Client: The target is a DNA repair protein from Alphaproteobacteria, and the chain shown may be just one domain of it. The binder is a nanobody, numbered sequentially along its chain.
Target sequence: MLTQIRSLPREPVMTQEQRTSAMIAYLRSVVLAPPATHERGHAIFVDANSAWLGDTPFGLGSMSALSGRMRALLGEALRHDAVGIILAHSHPSGQCRPSACDIAATRRLSEVARALDIALIDHLIFTAKAVYSMRAGGLL
Starting nanobody: QVQLQESGGGLVQPGGSLRLSCAASGTDFHVITMGWYRQAPGKERELVASITIWGSTNYAESVEGRFTISRDNVKNTLYLQMNSLKPEDTAMYYCRDIIFDSWGQGTQVTVSS

In silico complex, binder last:
């Protein structure tokens, strides 16, 4: 969706800020897509210039099942040669602050990704009217 | 939902400096991509500078090298340092949450010889 890989020679090159803002808007649209009755999660893979490499649905789920989900996500990241992951999910409740489980699972994913030289850049939590950044909140 | 309040505008001589601030208030949230826009009388509102929560910036060509956008994520505050001001920088300056399309009320900057 946001890839510039196949841009025609006359199309303007997006700045890093423009690419980043477009990726954030995309994540918002995906995780808040109807129906908004349950949490929906998504991940974007990026290169060293924050350029889009790919994306995938992804939910943290319970801590007991986390290792399998991380294995799949990080396998996909390695296939893309990603150096970074941007993660997002929605809270249907309308509160964008992460739960204790969100925090623990995110930190575990960040730790494992770092061992593979992949940065978990951020985990964004969206509601219809607001967003919380785990990195800006000091939770990563 | 997010309330944005600009401050720091005023009257300044050409070549002078001003620092604009935009405070975002509300509960338990962050503003992910913020921008400063300006509107001169009779003109369309234009982007001056923007910054993501991760620090990536973009500047209008007319202000690059003279203006610096920054943010304080702890305070949820956006700044615009404006140096080497010119009369053509005279405008009402607005802060915007770009993702949720929320705008402040604006602060007037007037550069007059």
């Amino acid at each position: 969706m946001l890839t510039q890989i196949r841009s025609l020679p006359r199309e303007p090159v997006m700045t890093q800020e423009q690419r980043t803002s477009a990726m954030i808007a995309y994540l918002r649209s995906v995780v808040l897509a109807p129906p908004a009755t349950h949490e929906r999660g998504h991940a974007i893979f990026v290169d060293a210039n924050s350029a889009w490499l790919g994306d995938t649905p992804f939910g943290l789920g319970s801590m007991s099942a986390l290792s399998g989900r991380m294995r799949a996500l990080l396998g996909e990241a390695l296939r893309h040669d990603a150096v970074g992951i941007i993660l997002a999910h929605s809270h249907p409740s309308g509160q964008c602050r992460p739960s204790a489980c969100d925090i623990a699972a995110t930190r575990r994913l960040s730790e494992v990704a770092r061992a593979l030289d992949i940065a978990l850049i951020d985990h964004l939590i969206f509601t219809a009217k607001a967003v919380y950044s785990m990195r800006a909140g000091g939770l990563l | 939902q997010v309330q944005l309040q600009e401050s720091g505008g005023g009257l300044v001589q050409p070549g002078g400096s001003l620092r604009l601030s935009c405070a975002a208030s509300g509960t338990d949230f962050h503003v992910i991509t913020m921008g400063w826009y300006r509107q001169a009388p009779g003109k369309e509102r234009e982007l001056v500078a923007s910054i993501t929560i991760w620090g990536s910036t973009n500047y209008a060509e007319s202000v690059e090298g003279r203006f610096t956008i920054s943010r304080d994520n702890v305070k949820n505050t956006l700044y615009l340092q404006m140096n080497s001001l010119k009369p053509e920088d005279t405008a009402m300056y607005y802060c915007r949450d770009i993702i949720f399309d929320s705008w402040g009320q604006g602060t007037q900057v007037t550069v007059s010889s």
What does the site look like, and how does the starting design sit on it?

Consultant: The site combines a helix running from Gln16 to Arg28, strands that include Ile86, Leu124 and Ala130 to Ser133, and nearby loops. Its middle is largely greasy, with Ile24, Ile86 and Ile121 close together, while charged residues such as Glu17, Arg28, Arg97, Asp122 and Lys129 are scattered around it. The nanobody uses all three CDRs. In CDR1, Asp28 forms a salt bridge with target Arg97, and His30 bonds to the strand at Val131 and Ser133. In CDR2, Trp54 reaches the greasy middle and Asp122. In CDR3, Phe100 lies against Arg28, Lys129, Ala130 and Val131. All of this, structures and binding outcomes alike, is the output of a structure prediction model; no assay has measured any of it.

Client: Start with CDR1, at His30. Would you sort H30R as a stronger binder, a weaker binder, or no change?

Consultant: Weaker binder, by prediction, so His30 stays. In the starting design, its backbone hydrogen-bonds with the backbone of target Val131. Its side chain hydrogen-bonds to the backbone of Ser133 and rests on Tyr132, Ser133 and Ala136. The model finds no reliable placement for the Arg30 variant, so its new contacts can't be read. Arginine is longer and positively charged, and probably can't stand in for histidine in this spot.

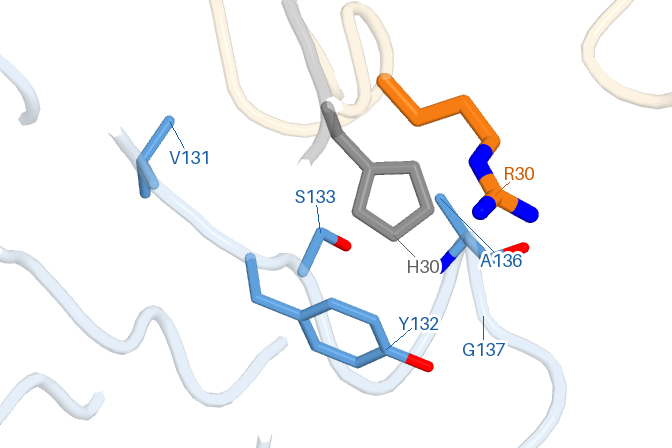
H30R, with the old side chain in gray, the new one in orange and target residues Val131, Tyr132, Ser133, Ala136 and Gly137 in blue; the variant is laid onto the earlier design's pose. Only one of the repeated predictions is pictured each time, with dashes for its possible hydrogen bonds; the text follows the consensus of the predictions, so the two can differ.

Client: What about a smaller polar residue there? Does the H30T variant bind the target less well than the best design so far?

Consultant: Yes, less well, according to the model, and the mutation is not kept. The same histidine contacts with Val131, Tyr132, Ser133 and Ala136 are at stake, and again the variant has no dependable pose. Threonine can hydrogen-bond, but it is smaller and has no aromatic ring, so it likely covers less of this surface.

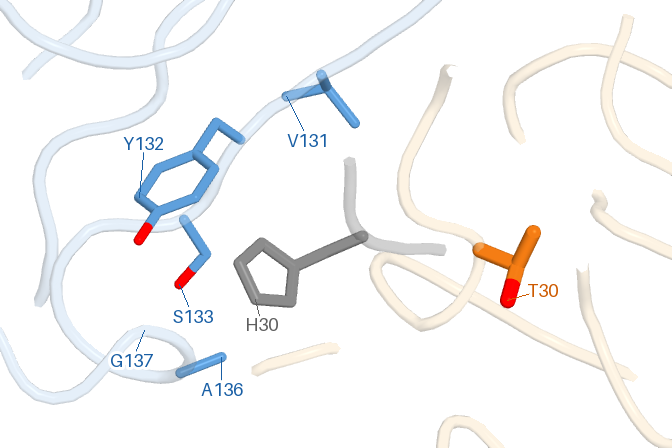
H30T beside target residues Val131, Tyr132, Ser133, Ala136 and Gly137, with the variant laid onto the earlier design's pose.

Client: Thr33 is also in CDR1, and it faces the target helix. If T33I went into the binder, would the complex be more or less stable?

Consultant: Much more stable, the model predicts, and T33I is carried forward. Thr33 makes a hydrogen bond to target Ser21. Ile33 gives that up and instead lies against Ser21 and Ile24. The likely reason is that a larger, greasy side chain suits the neighbourhood of Ile24.

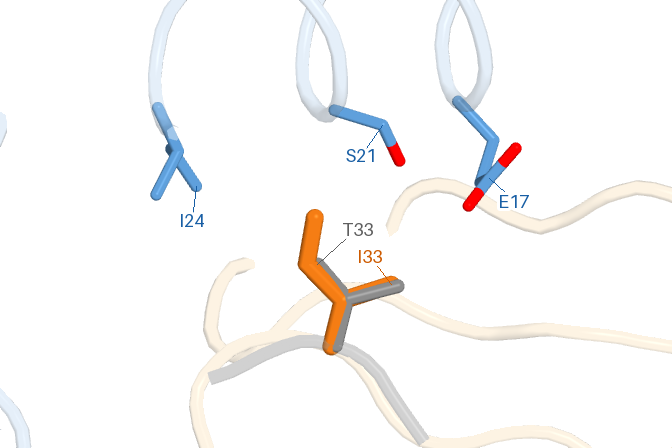
T33I beside target residues Glu17, Ser21 and Ile24.

Client: Back to His30, with a greasy residue this time. Is binding enhanced by the H30L variant?

Consultant: No, it is predicted to be strongly diminished, and the best design so far keeps His30. No trustworthy pose emerges for Leu30, so only the old contacts can be discussed. Leucine's side chain cannot hydrogen-bond, so the histidine side chain's bond to the Ser133 backbone has no replacement, which may be part of the cost.

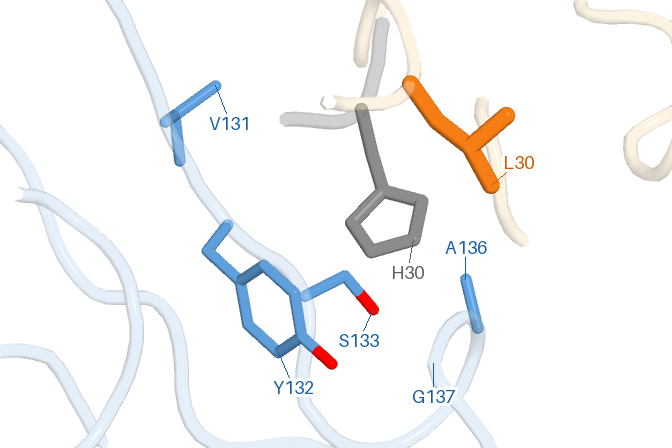
H30L beside target residues Val131, Tyr132, Ser133, Ala136 and Gly137.

Client: Now Trp54, in CDR2. If W54V were made, would you call the result a stronger or weaker binder?

Consultant: Weaker, and by a wide margin in the predictions, so Trp54 stays. It touches target residues Thr20, Ile24, Ile86, Ile121 and Asp122, and also hydrogen-bonds to Asp122. The Val54 variant yields no confident placement. Valine is far smaller and its side chain cannot hydrogen-bond, so it presumably can't cover the same ground.

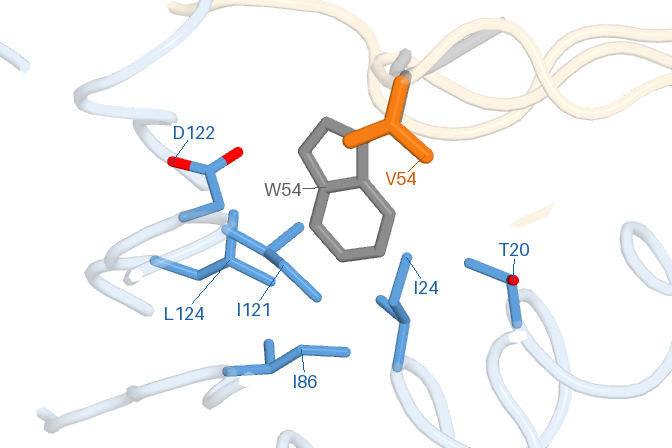
W54V beside target residues Thr20, Ile24, Ile86, Ile121, Asp122 and Leu124.

Client: Phenylalanine would at least keep an aromatic ring. Does the W54F variant retain less affinity for the target than the best design so far?

Consultant: Yes, it is predicted to retain much less, and the mutation is dropped. The contacts at risk are the same: the greasy cluster plus the hydrogen bond to Asp122. The model can't place Phe54 with confidence either. Phenylalanine is aromatic but smaller than tryptophan, and its side chain cannot hydrogen-bond, so aromaticity alone is apparently not enough.

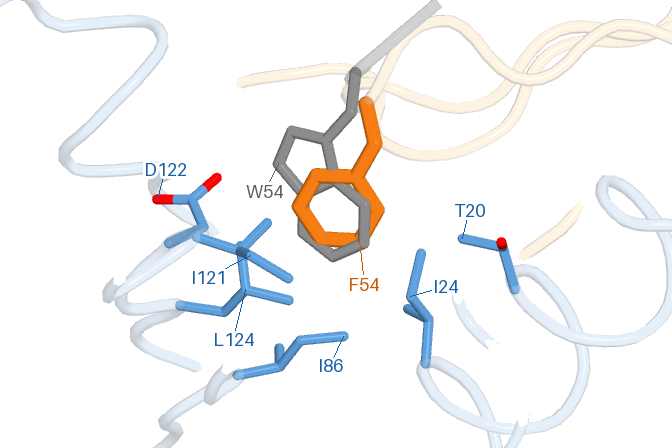
W54F beside target residues Thr20, Ile24, Ile86, Ile121, Asp122 and Leu124.

Client: Thr52 is nearby in CDR2, over the target helix. Stronger binder, weaker binder or no change for T52Y?

Consultant: Weaker binder, with a large predicted drop, so Thr52 remains. Threonine rests on Glu17 and Thr20. Tyr52 actually gains contacts: it touches Glu17, Thr20 and Ser21, and hydrogen-bonds to the backbone of Glu17 and Ser21. Meanwhile, the binder's Ser50 loses its hydrogen bond to Glu17, and Ser56 loses its contacts with Gln16 and Glu17. The bulky tyrosine may be disturbing its neighbours.

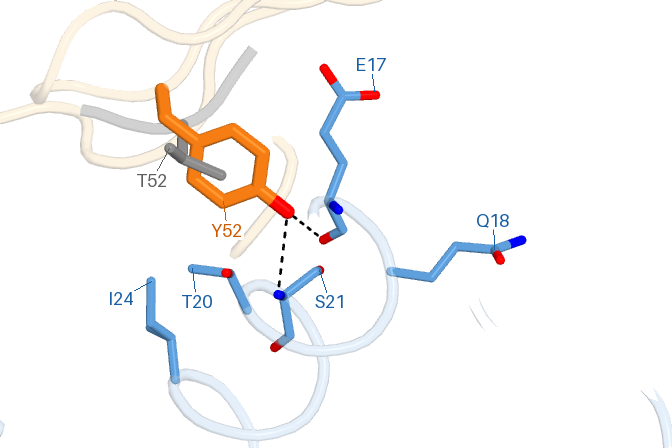
T52Y beside target residues Glu17, Gln18, Thr20, Ser21 and Ile24.

Client: Ile32 is in CDR1, between the helix and the strand. Does the I32V variant bind less well than the best design so far?

Consultant: No, it is predicted to bind better, and I32V joins the best design so far. The contacts don't explain why. Ile32 touches target Ile24 and Val131, while Val32 keeps only Val131, and Thr52 loses its contact with Thr20. Valine is still greasy, only smaller, so the position may simply not need isoleucine's extra bulk.

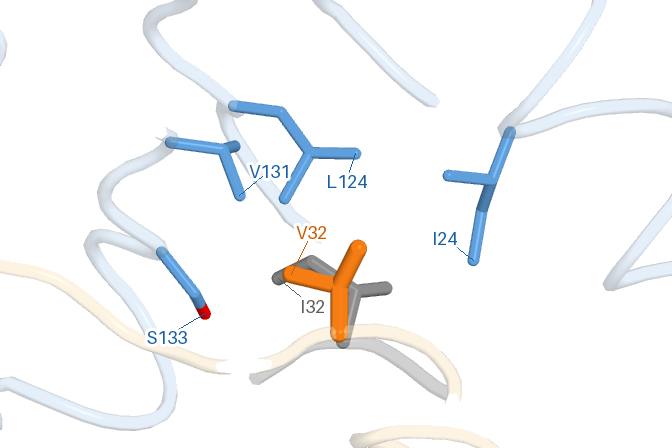
I32V beside target residues Ile24, Leu124, Val131 and Ser133.

Client: Next, Phe29 in CDR1, near the target strand. With F29S, would the complex be more or less stable?

Consultant: More stable, in the model's estimate, and F29S is carried forward. Phe29 has only marginal contact with Cys96, Ala130, Val131 and Tyr132, and Ser29 has the same faint contacts. The interface therefore offers no clear reason for the gain. It does suggest that a large aromatic side chain isn't needed here.

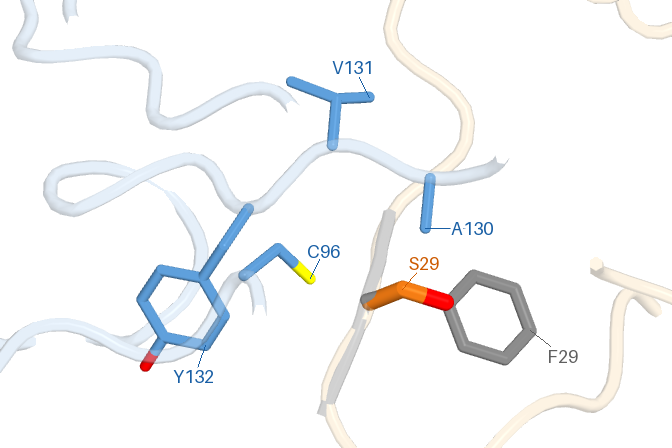
F29S beside target residues Cys96, Ala130, Val131 and Tyr132.

Client: Asn58 sits at the edge of CDR2, against Glu17. Is binding enhanced by the N58D variant?

Consultant: No, it is predicted to be essentially unaltered, and Asn58 is kept. Asn58 rests on Glu17. Asp58 does too, and adds a hydrogen bond to Gln18, but it also places a negative charge near the negative Glu17. The new bond and the charge repulsion may roughly cancel.

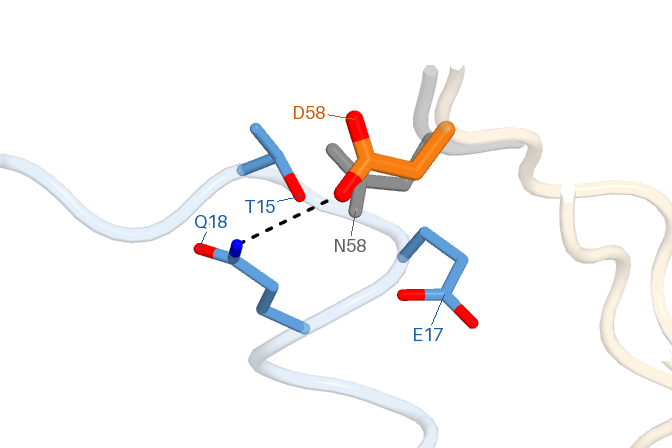
N58D beside target residues Thr15, Glu17 and Gln18.

Client: Thr52 again, now with a greasy replacement. Would you call T52L a stronger or weaker binder?

Consultant: Weaker, the model predicts, so Thr52 stays. In the current design it touches only Glu17. Leu52 touches Glu17 and Thr20, and the binder's Val32 picks up Ile24, so a count of contacts would not foretell this result. One possible reason is that a greasy side chain is a poor match for charged Glu17.

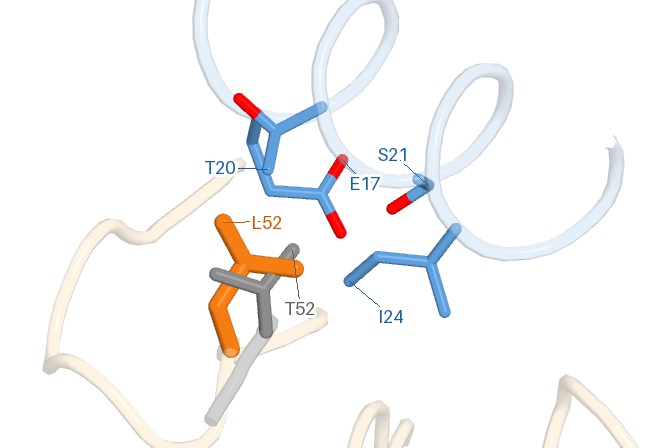
T52L beside target residues Glu17, Thr20, Ser21 and Ile24.

Client: And trimming His30 right back? Does the H30A variant retain less affinity than the best design so far?

Consultant: Yes, far less in the predictions, and H30A is set aside. This variant has a readable pose. Ala30 keeps the backbone hydrogen bond with Val131 and touches that residue, but the side-chain bond to the Ser133 backbone is gone, as is the contact with Tyr132, Ser133 and Ala136. The binder's Ser29 gains contact with Ala130 and a hydrogen bond to the Val131 backbone, which evidently doesn't compensate. The histidine side chain itself seems to matter.

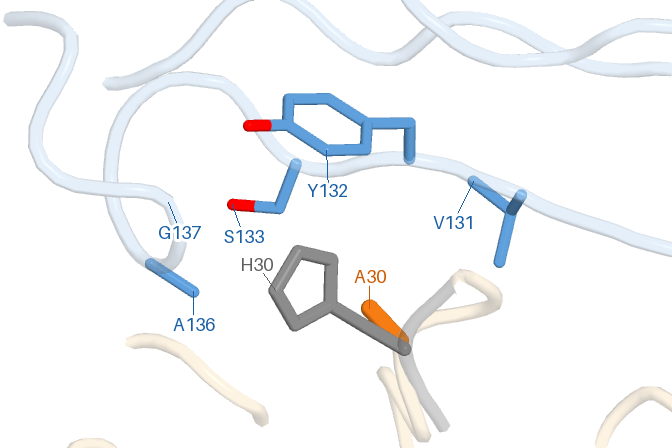
H30A beside target residues Val131, Tyr132, Ser133, Ala136 and Gly137.

Client: The next variant has two mutations, S50P/F100Y, one in CDR2 and one in CDR3. Which bin does it go in?

Consultant: Stronger binder, by prediction, and both mutations are carried forward. Ser50 hydrogen-bonds to Glu17; Pro50 loses that bond but rests on the same residue. Phe100 lies against Arg28, Ala128, Lys129, Ala130 and Val131. Tyr100 keeps all of that and adds hydrogen bonds to the backbone of Thr127 and Ala130. Elsewhere, Val32 gains Ile24 and Thr52 loses Glu17. The tyrosine's added bonds are a plausible source of the gain, but the mutations were never tried apart, so neither can be given the credit.

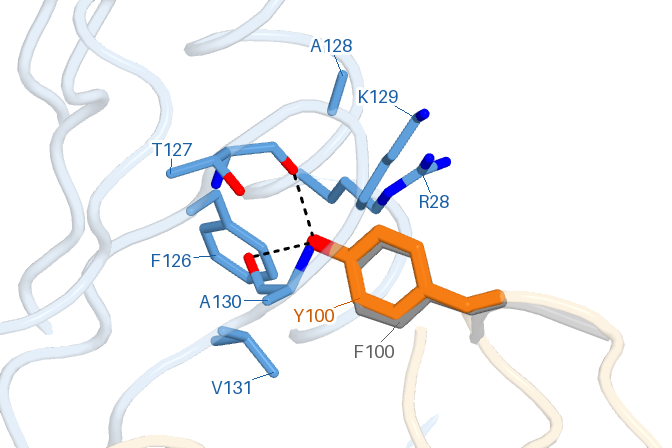
F100Y, from the S50P/F100Y variant, beside target residues Arg28, Phe126, Thr127, Ala128, Lys129, Ala130 and Val131.

Client: Position 29 now holds serine. Does the S29M variant bind less well than the best design so far?

Consultant: Yes, much less well, the model predicts, so Ser29 stays. Serine has only faint contact with Cys96, Ala130, Val131 and Tyr132, whereas Met29 rests properly on Ala130. That extra contact doesn't help. Along with the earlier F29S result, this hints that a small polar residue suits the position better than a large greasy one.

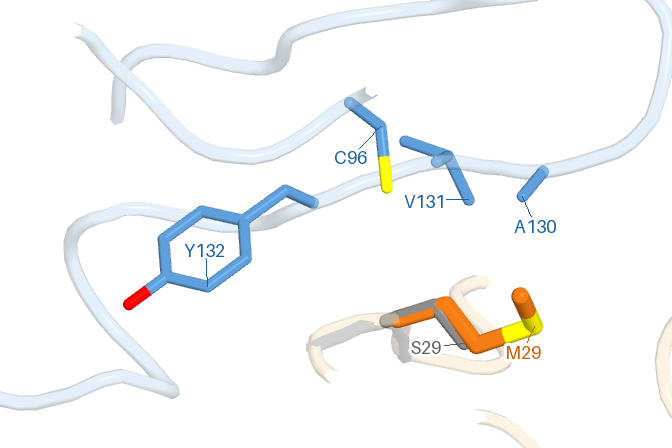
S29M beside target residues Cys96, Ala130, Val131 and Tyr132.

Client: Asn58 once more. With N58T, is the complex more or less stable?

Consultant: About equally stable, as far as the model can tell, so Asn58 is kept. Thr58 still rests on Glu17 and adds hydrogen bonds to Thr15 and Glu17. The contacts don't show why these bring no predicted gain.

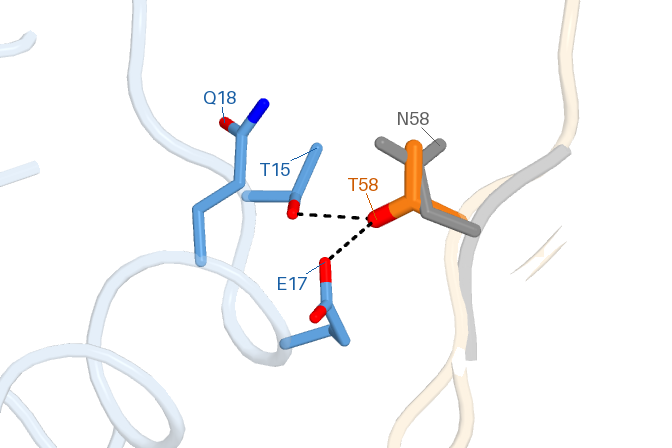
N58T beside target residues Thr15, Glu17 and Gln18.

Client: Which design is the overall best?

Consultant: The S50P/F100Y variant, which also carries T33I, I32V and F29S. It is predicted to bind far better than the starting nanobody, through a confidently modelled interface.
Final nanobody: QVQLQESGGGLVQPGGSLRLSCAASGTDSHVVIMGWYRQAPGKERELVAPITIWGSTNYAESVEGRFTISRDNVKNTLYLQMNSLKPEDTAMYYCRDIIYDSWGQGTQVTVSS

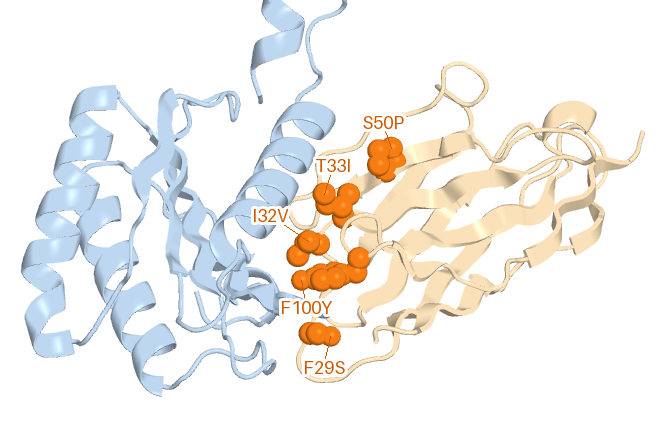
The whole final complex, with the target in pale blue, the binder in pale orange and the side chains that differ from the start as orange spheres.

Client: So what does this target want from a binder?

Consultant: The predictions favor two fixed anchors. One is histidine at position 30, bonded to the Val131 and Ser133 strand; arginine, threonine, leucine and alanine all fare worse there. The other is tryptophan at position 54, filling the greasy patch around Ile24, Ile86 and Ile121 while bonding to Asp122; valine and phenylalanine both fall far short.

Around them, a greasy side chain is favored at position 33, against Ser21 and Ile24, and valine edges out isoleucine at 32. Position 29 favors small, polar serine over phenylalanine or methionine. Position 52 favors threonine; tyrosine and leucine both lose ground despite touching more of the target. Position 58 is tolerant, with asparagine, aspartate and threonine about equal. Proline at 50 with tyrosine at 100 is favored as a pair, their separate shares unknown. Asp28 keeps its salt bridge with Arg97 in the final model, though no replacement was tried.

What to avoid, then, is replacing either anchor, or adding bulk at 29 or 52 merely to gain contacts.